The surface this antibody covers is almost entirely helical, with small alanines and larger hydrophobic side chains set among charged and polar ones. It belongs to a Sel1 repeat family protein from Alphaproteobacteria, and the sequence shown may be a single domain of that protein.

Target sequence: MSVAAAEMVGSADDLFRLGINFSVGRTGRADLVEAHKWFNLAAQRGSRSAILHREEIASELSAGEIARALRAAREWIATH

The binder is an antibody Fv, made of the variable domains of a heavy chain (HC) and a light chain (LC). Residues are numbered sequentially along each chain.

Starting sequence: VH: EVQLVESGGGLVQPGGSLRLSCAASGFTFSRYFMTWVRQAPGKGLEWVSVIYDEEEIYYADSVKGRFTISRHNSKNTLFLQMNSLRAEDTAVYYCARLTDWLGIDVWGQGTTVTVSS VL: DIQMTQSPSSLSASVGDRVTITCRASQSITNFLNWYQQKPGKAPKLLIFATDTLQTGAPSRFSGSGSGTDFTLTISSLQPEDFATYYCQQNNNGLSFTFGQGTKLEIK

In silico complex, binder last:
Amino acid sequence: MSVAAAEMVGSADDLFRLGINFSVGRTGRADLVEAHKWFNLAAQRGSRSAILHREEIASELSAGEIARALRAAREWIATH
Amino acid sequence: EVQLVESGGGLVQPGGSLRLSCAASGFTFSRYFMTWVRQAPGKGLEWVSVIYDEEEIYYADSVKGRFTISRHNSKNTLFLQMNSLRAEDTAVYYCARLTDWLGIDVWGQGTTVTVSS
Amino acid sequence: DIQMTQSPSSLSASVGDRVTITCRASQSITNFLNWYQQKPGKAPKLLIFATDTLQTGAPSRFSGSGSGTDFTLTISSLQPEDFATYYCQQNNNGLSFTFGQGTKLEIK
Repeated sequence: MSVAAAEMVGSADDLFRLGINFSVGRTGRADLVEAHKWFNLAAQRGSRSAILHREEIASELSAGEIARALRAAREWIATH
Repeated sequence: EVQLVESGGGLVQPGGSLRLSCAASGFTFSRYFMTWVRQAPGKGLEWVSVIYDEEEIYYADSVKGRFTISRHNSKNTLFLQMNSLRAEDTAVYYCARLTDWLGIDVWGQGTTVTVSS
Repeated sequence: DIQMTQSPSSLSASVGDRVTITCRASQSITNFLNWYQQKPGKAPKLLIFATDTLQTGAPSRFSGSGSGTDFTLTISSLQPEDFATYYCQQNNNGLSFTFGQGTKLEIK
């Protein structure tokens, strides 16, 4: 699922699958900051699996990277 | 053992300044977000400021422009510089650690600031 | 500014009672709502984060629920050590943190 498609649909499952895709690099190179963002948004919409995955990838990120992911999630919420 | 120990509280006149310090131990300080929370005598909890990194800092409106949060990661120390102090800033000030779910999972024992004539 | 209003402000209850405390936000918030317990003369202690996730070490009699503007902390069977003041707290995705005014739970 693409970022554009997730933004249009926005279900917890759609956002979770986007997090998975970024965590494993399905759209190119893995991007754990993007994965954290999408797991965060999925969790906010009720995905329990996103809570666990977000916590797992957070252990591989710096405080600065987590701060950037939180900001990106806030910005996404503000425009959607 | 995870610990946060505040210092620097005291009695100060209105308009004065005070600098609080918080010594962290028992965890990798640079990996955690840090915050200050205060509690006036007999009152509830009030958030003061959070620092995510040097470029991402937020303040409560009540202290914006007067207080400055900072950290020194290599010395495991969090700071709060308080300027232009007012009577309503009188409180116990807690140094605190945030989880990535933005819950406060570790609190210091607090340091008391009293602003009076 | 997001305001958090707790209900009730104070409550008397007996050991063994089921207790419910509510927290209402002035606007819809995310599920990043937290609950804290504070005993006199001590720093607060995190009980629940992310609305319904029990903090490690917190007793299983505490549970949380809610979404949008309305959130609830429940104590299923009140114990003597549960007499304290309880605070909810929202974090606005890291931009600002607002506590409710607190609910004082007293022995009846």

Every structure and binding outcome described here is a computational prediction, not a measurement. Each variant is built from, and compared with, the parent sequence, meaning the best design up to that point.

The first variant is HC F33D. In CDR-H1, F33 rests against a hydrophobic patch formed by target A63, I66, A67 and L70. Predicted affinity decreases, and the variant cannot be placed reliably on the target. Aspartate probably covers too little of the patch, and burying its charge there would mean shedding water with no polar partner in return.

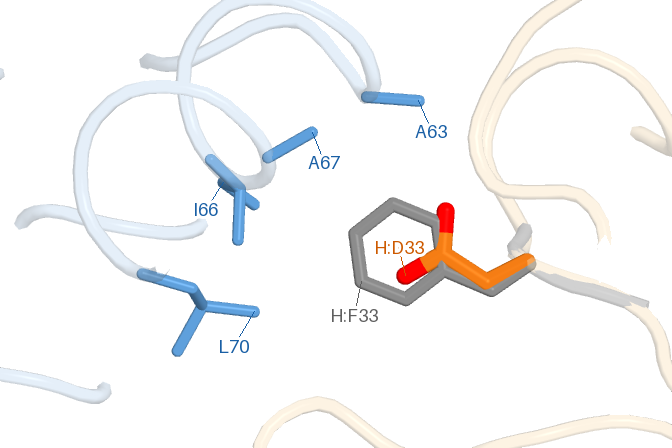
HC F33D, laid onto the parent's pose, beside target A63, I66, A67 and L70, with the old side chain gray, the new one orange and target residues blue. The close-ups each come from a single predicted structure, whose polar contacts are dashed; a bond that most other predictions lack is treated as absent in the text.

HC D100V alters CDR-H3, where D100 makes a hydrogen bond to target R54 through its backbone. The mutation is computed to be unfavorable, and no dependable binding geometry emerges. Valine has the same backbone atoms, so the side chain seems to matter too, perhaps by supplying negative charge near the arginine or by shaping the loop.

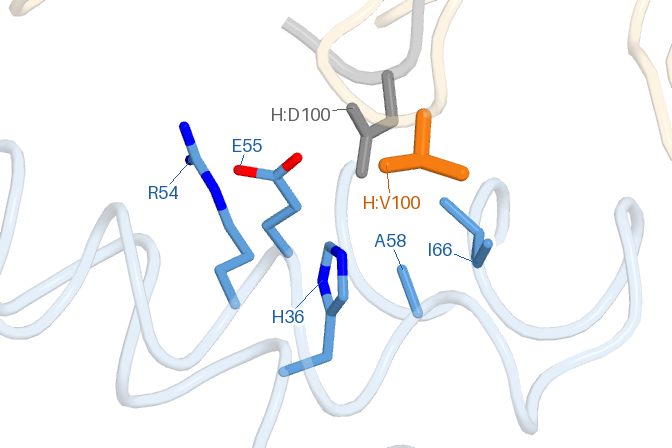
HC D100V with target H36, R54, E55, A58 and I66.

HC D100F puts an aromatic ring at the same position, whose backbone bonds to target R54. This variant underperforms in silico, with its placement left uncertain. A large hydrophobic group does not rescue what a small one lost, which suggests that the site prefers the aspartate's polarity or charge.

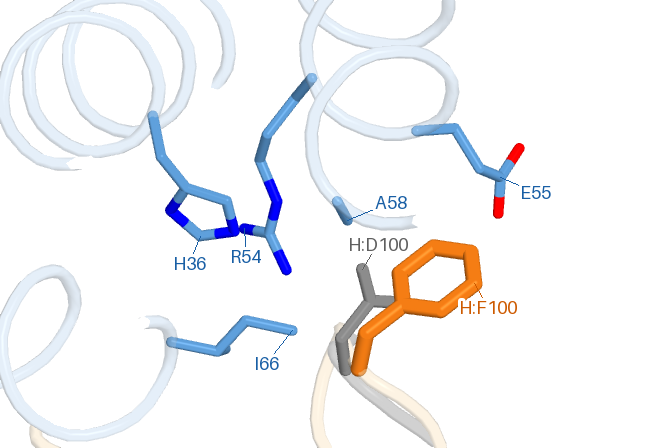
HC D100F, laid onto the parent's pose, with target H36, R54, E55, A58 and I66.

In CDR-H2, HC Y58G replaces a tyrosine that hydrogen bonds to target R74. Computed binding goes down, and the model offers no trustworthy arrangement of the complex. Glycine removes the whole side chain and loosens the backbone, so the cost may come from the missing bond, from added flexibility or from both.

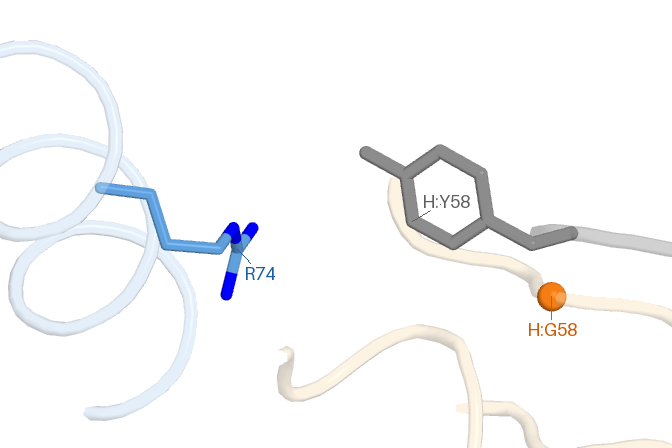
HC Y58G with target R74.

HC F33Y adds a hydroxyl to the ring that lies against target A63, I66, A67 and L70. The change is predicted to destabilize the complex, and the binding mode becomes uncertain. The patch may have neither room nor a hydrogen-bonding partner for the extra oxygen. Even a conservative substitution can be costly where a side chain fits closely.

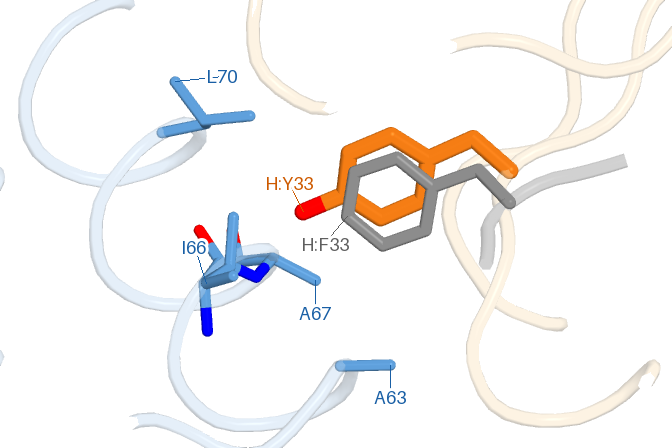
HC F33Y with target A63, I66, A67 and L70.

LC F49Y/D52W changes two positions at once. F49, a framework residue just before CDR-L2, has no consistent contact with the target, while D52 in that loop forms a salt bridge with target R48. Predicted affinity increases sharply, and this variant becomes the parent sequence.

LC Y49 now lies against target E55 and hydrogen bonds to it, and LC W52 spreads over target G46, R48 and I51. Elsewhere, HC D100 gains a hydrogen bond to target H36, and HC W101 gains contact with target E55. An exposed salt bridge is often worth little because water competes for both charges, so trading one for a broad ring and adding a hydrogen bond nearby could explain the gain. The two mutations arrive together, so their shares are unknown.

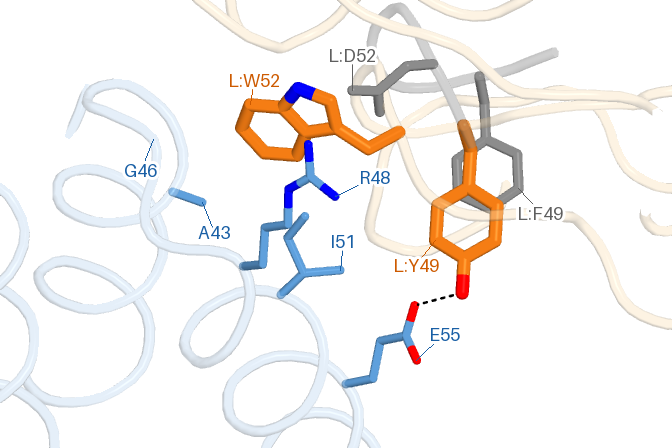
LC F49Y/D52W with target A43, G46, R48, I51 and E55.

LC L95N, in CDR-L3, exchanges a leucine that leans on target R74 for a polar amide. It is computed to be unfavorable. The asparagine only grazes R74. LC N93 also loses its side-on contact with R74 and its hydrogen bond to target Q44, and HC W101 loses a hydrogen bond to target E55. Arginine has a nonpolar stem, and leucine probably sits against it in a way that also steadies the neighboring loop residues.

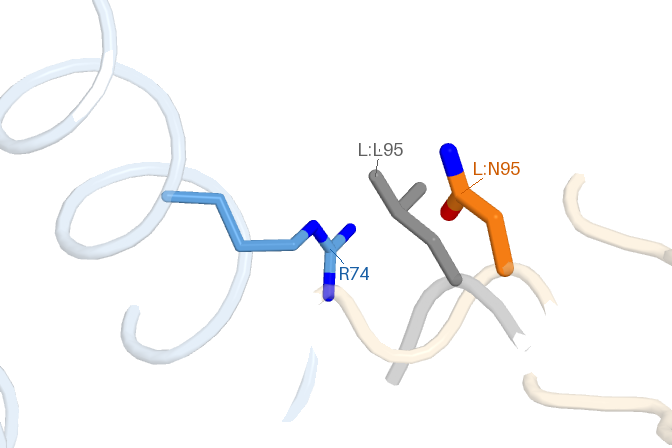
LC L95N with target R74.

HC E56T/D100E changes two acidic residues. In the current parent, E56 in CDR-H2 forms salt bridges with target R71 and R74. D100 hydrogen bonds to target H36, touches A58, and holds R54 by both a backbone hydrogen bond and a salt bridge. Computed binding goes down steeply, and no reliable complex is obtained. Threonine cannot form the salt bridges, and glutamate moves the other charge outward by one carbon, but this variant cannot tell us which matters more.

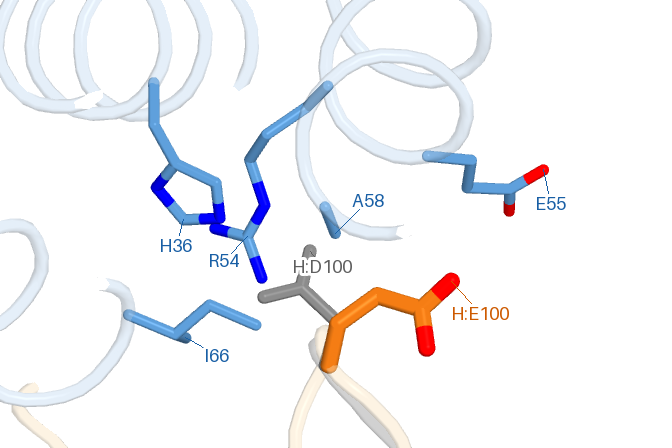
The HC D100E mutation of this pair, with target H36, R54, E55, A58 and I66.

HC D100K reverses the charge of the residue that engages target H36, R54 and A58. The variant underperforms badly in silico and has no well-defined position on the target. Lysine would bring a positive charge toward R54, likely turning attraction into repulsion. Together with the valine and phenylalanine results, this points to a need for an acid here.

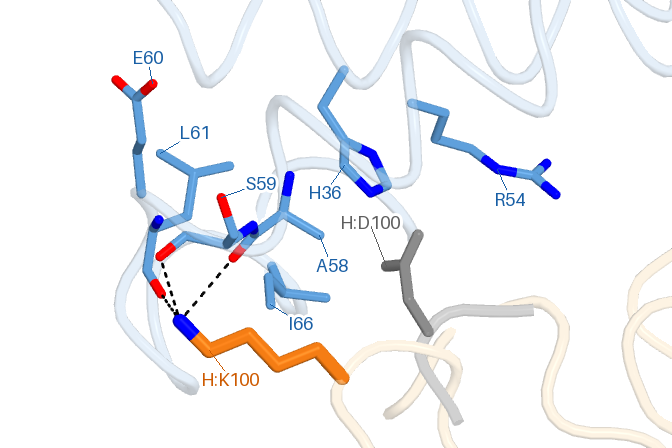
HC D100K with target H36, R54, A58, S59, E60, L61 and I66.

HC F33R/E56I replaces both the ring on target A63, I66, A67 and L70 and the glutamate paired with target R71 and R74. The pair is predicted to destabilize the complex severely, leaving its geometry unresolved. It puts a charge on a hydrophobic patch and a hydrophobic group beside two charges. Either mismatch could be responsible, and their effects cannot be separated.

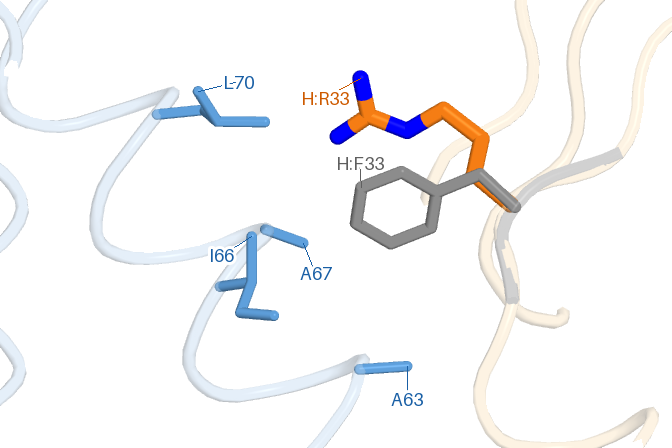
The HC F33R mutation of this pair, laid onto the parent's pose, with target A63, I66, A67 and L70.

LC Y49K revisits the framework tyrosine that touches and hydrogen bonds to target E55. Predicted affinity decreases. The lysine does form a salt bridge with E55, but the ring's close contact is gone. A flexible, well-solvated charge apparently offers less than a rigid ring carrying a hydrogen-bond donor, so complementary charges are no guarantee of improvement.

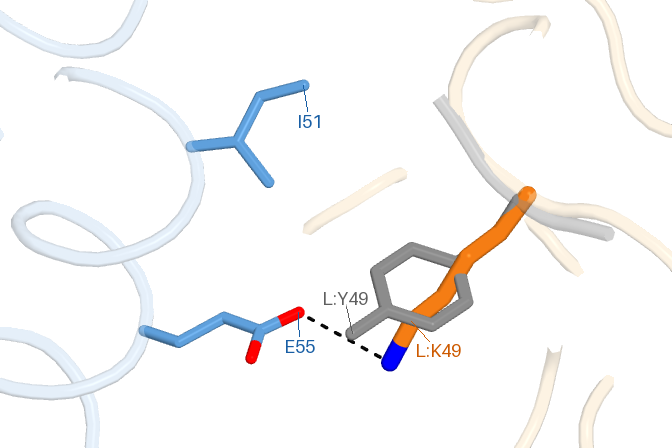
LC Y49K with target I51 and E55.

LC F32W enlarges a CDR-L1 ring that sits against target N40 and Q44. Computed binding goes down. The tryptophan keeps contact with Q44, touches target A43 and hydrogen bonds to its backbone, but no longer reaches N40. These contacts do not readily explain the loss, although the larger ring may fit the space less comfortably.

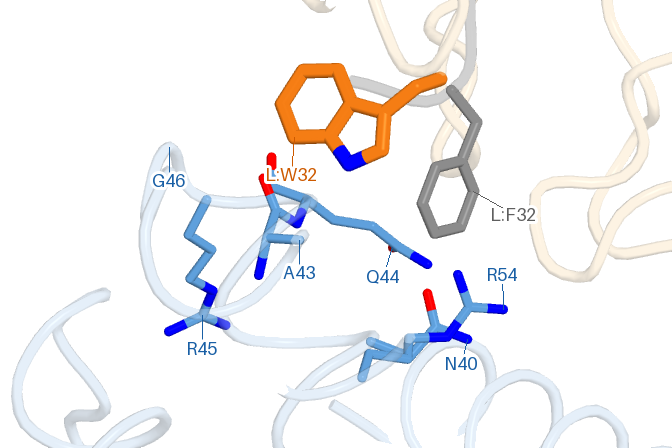
LC F32W with target N40, A43, Q44, R45, G46 and R54.

HC Y52Q changes a CDR-H2 tyrosine that makes only glancing contact with target A67. The variant outperforms its parent in silico by a wide margin and is carried forward.

Glutamine settles against A67, while HC D53 gains contact with target G64 and HC E56 with A67. Across the interface, LC N93 trades its hydrogen bond to target Q44 for one to N40, and HC W101 gives up a hydrogen bond to target E55. Glycine and alanine leave a helix surface low and flat, and a slimmer side chain plausibly lets the whole loop approach it more closely.

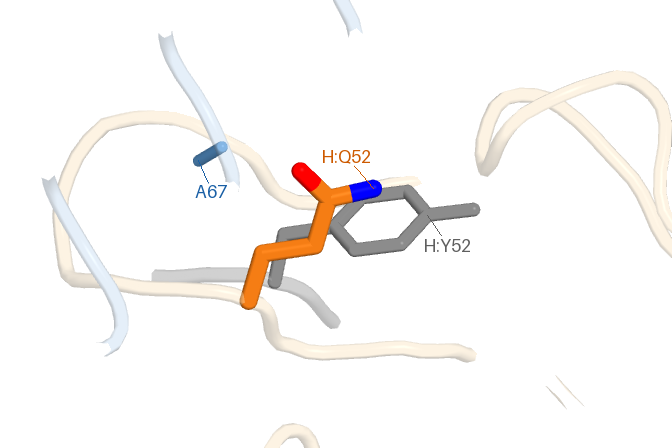
HC Y52Q with target A67.

LC N31M alters a CDR-L1 asparagine that bonded to the backbone of target A43 in the starting design but has no consistent contact in the current parent. The mutation is computed to be favorable and joins the parent sequence. Methionine lies across target A43, Q44 and I51, and neighboring LC T30 gains a hydrogen bond to Q44. A flexible nonpolar side chain probably fills space that the asparagine was leaving unused.

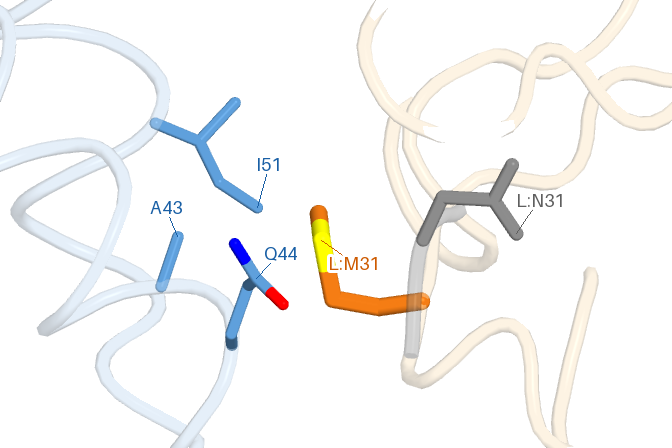
LC N31M, with the earlier binder laid onto the new pose, beside target A43, Q44 and I51.

HC D100E now appears alone. The parent's aspartate hydrogen bonds to target H36, holds R54 through its backbone and its charge, and touches E55 and A58. Predicted affinity is essentially unchanged, so the parent keeps D100. Glutamate preserves these interactions and lies closer against H36, suggesting that charge matters more than exact length. This casts suspicion on E56T in the earlier double mutant, although that variant had a different parent.

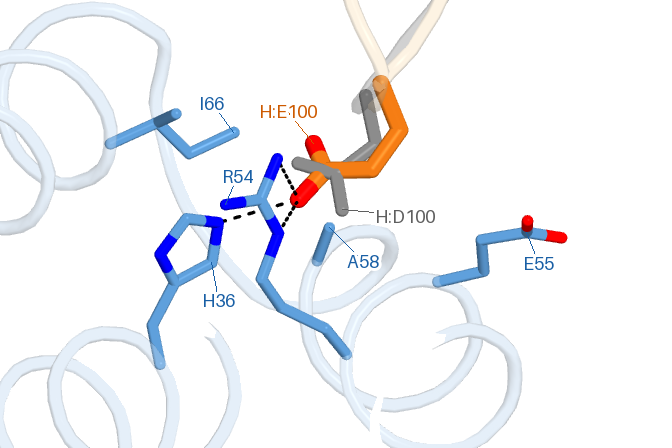
HC D100E with target H36, R54, E55, A58 and I66.

HC F33E places a longer acid where phenylalanine meets target A63, I66, A67 and L70. Predicted affinity decreases sharply, and no credible docking arrangement remains. The extra carbon relative to aspartate offers no rescue. Every replacement tried here adds polarity or charge, which this patch appears not to accept.

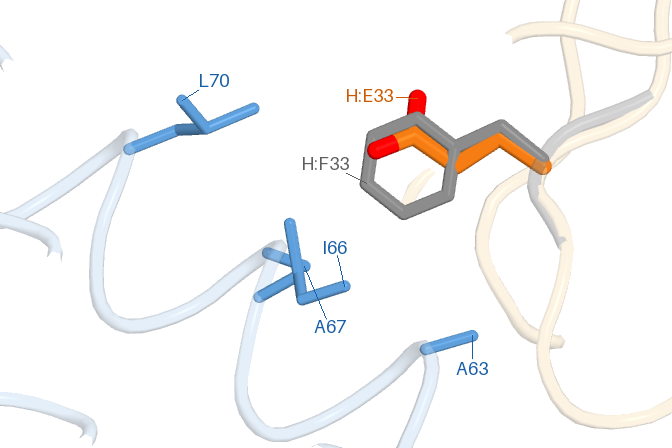
HC F33E, laid onto the parent's pose, with target A63, I66, A67 and L70.

HC E56H substitutes histidine for the glutamate that forms salt bridges with target R71 and R74. Computed binding stays about level, and the parent retains E56. Histidine rests against target A67 and R71 and hydrogen bonds to R71. These contacts seem to make up for the lost salt bridges, so a negative charge is not essential at this position.

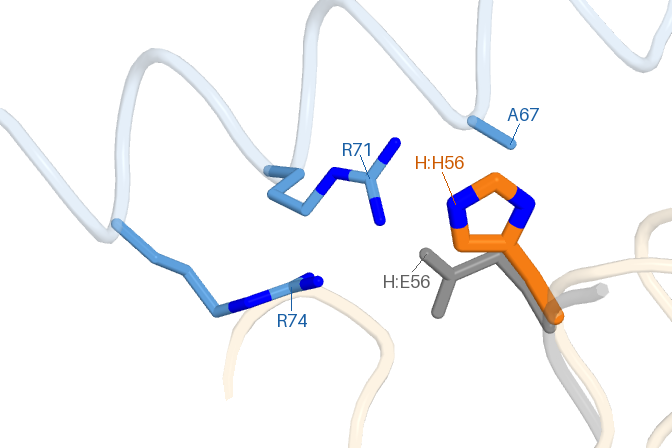
HC E56H with target A67, R71 and R74.

The best design overall carries HC Y52Q and LC N31M/F49Y/D52W. It far outperforms the starting design in silico, and its interface is predicted with confidence.

Final sequence: VH: EVQLVESGGGLVQPGGSLRLSCAASGFTFSRYFMTWVRQAPGKGLEWVSVIQDEEEIYYADSVKGRFTISRHNSKNTLFLQMNSLRAEDTAVYYCARLTDWLGIDVWGQGTTVTVSS VL: DIQMTQSPSSLSASVGDRVTITCRASQSITMFLNWYQQKPGKAPKLLIYATWTLQTGAPSRFSGSGSGTDFTLTISSLQPEDFATYYCQQNNNGLSFTFGQGTKLEIK

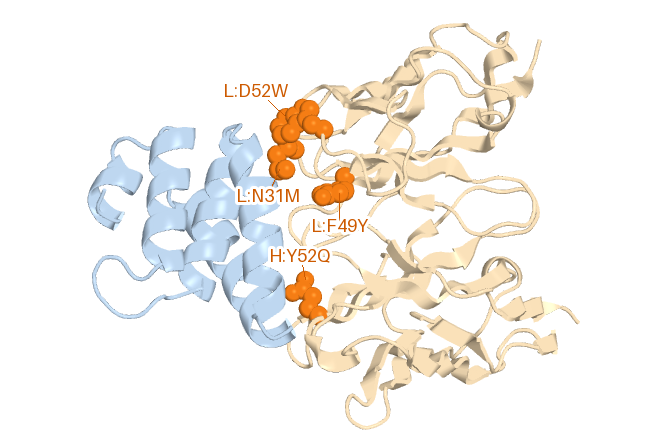
The whole final complex, with the target pale blue, the binder pale orange and side chains that differ from the start shown as orange spheres.

On the heavy chain, the predictions favor phenylalanine at HC 33 over target A63, I66, A67 and L70, and an acid at HC 100 beside target H36 and R54, where aspartate and glutamate serve about equally. HC W101, never varied, covers target A43, I51, R54 and E55. Near target G64 and A67, the slimmer glutamine is preferred to tyrosine at HC 52, while HC 56 accepts either glutamate or histidine to engage target R71.

On the light chain, they favor broad contact around target I51, from methionine at LC 31 and from tryptophan at LC 52, the latter tested only together with the tyrosine at LC 49 that bonds to target E55. Phenylalanine suits LC 32 beside target Q44, and leucine suits LC 95 against target R74.

The predictions argue against a charge or a hydroxyl at HC 33, a hydrophobic or positive side chain at HC 100, and glycine at HC 58. They also disfavor tryptophan at LC 32, lysine at LC 49 and asparagine at LC 95. The computed gains come from keeping the central hydrophobic and acidic anchors while improving the fit around them, mostly at positions that were making little contact.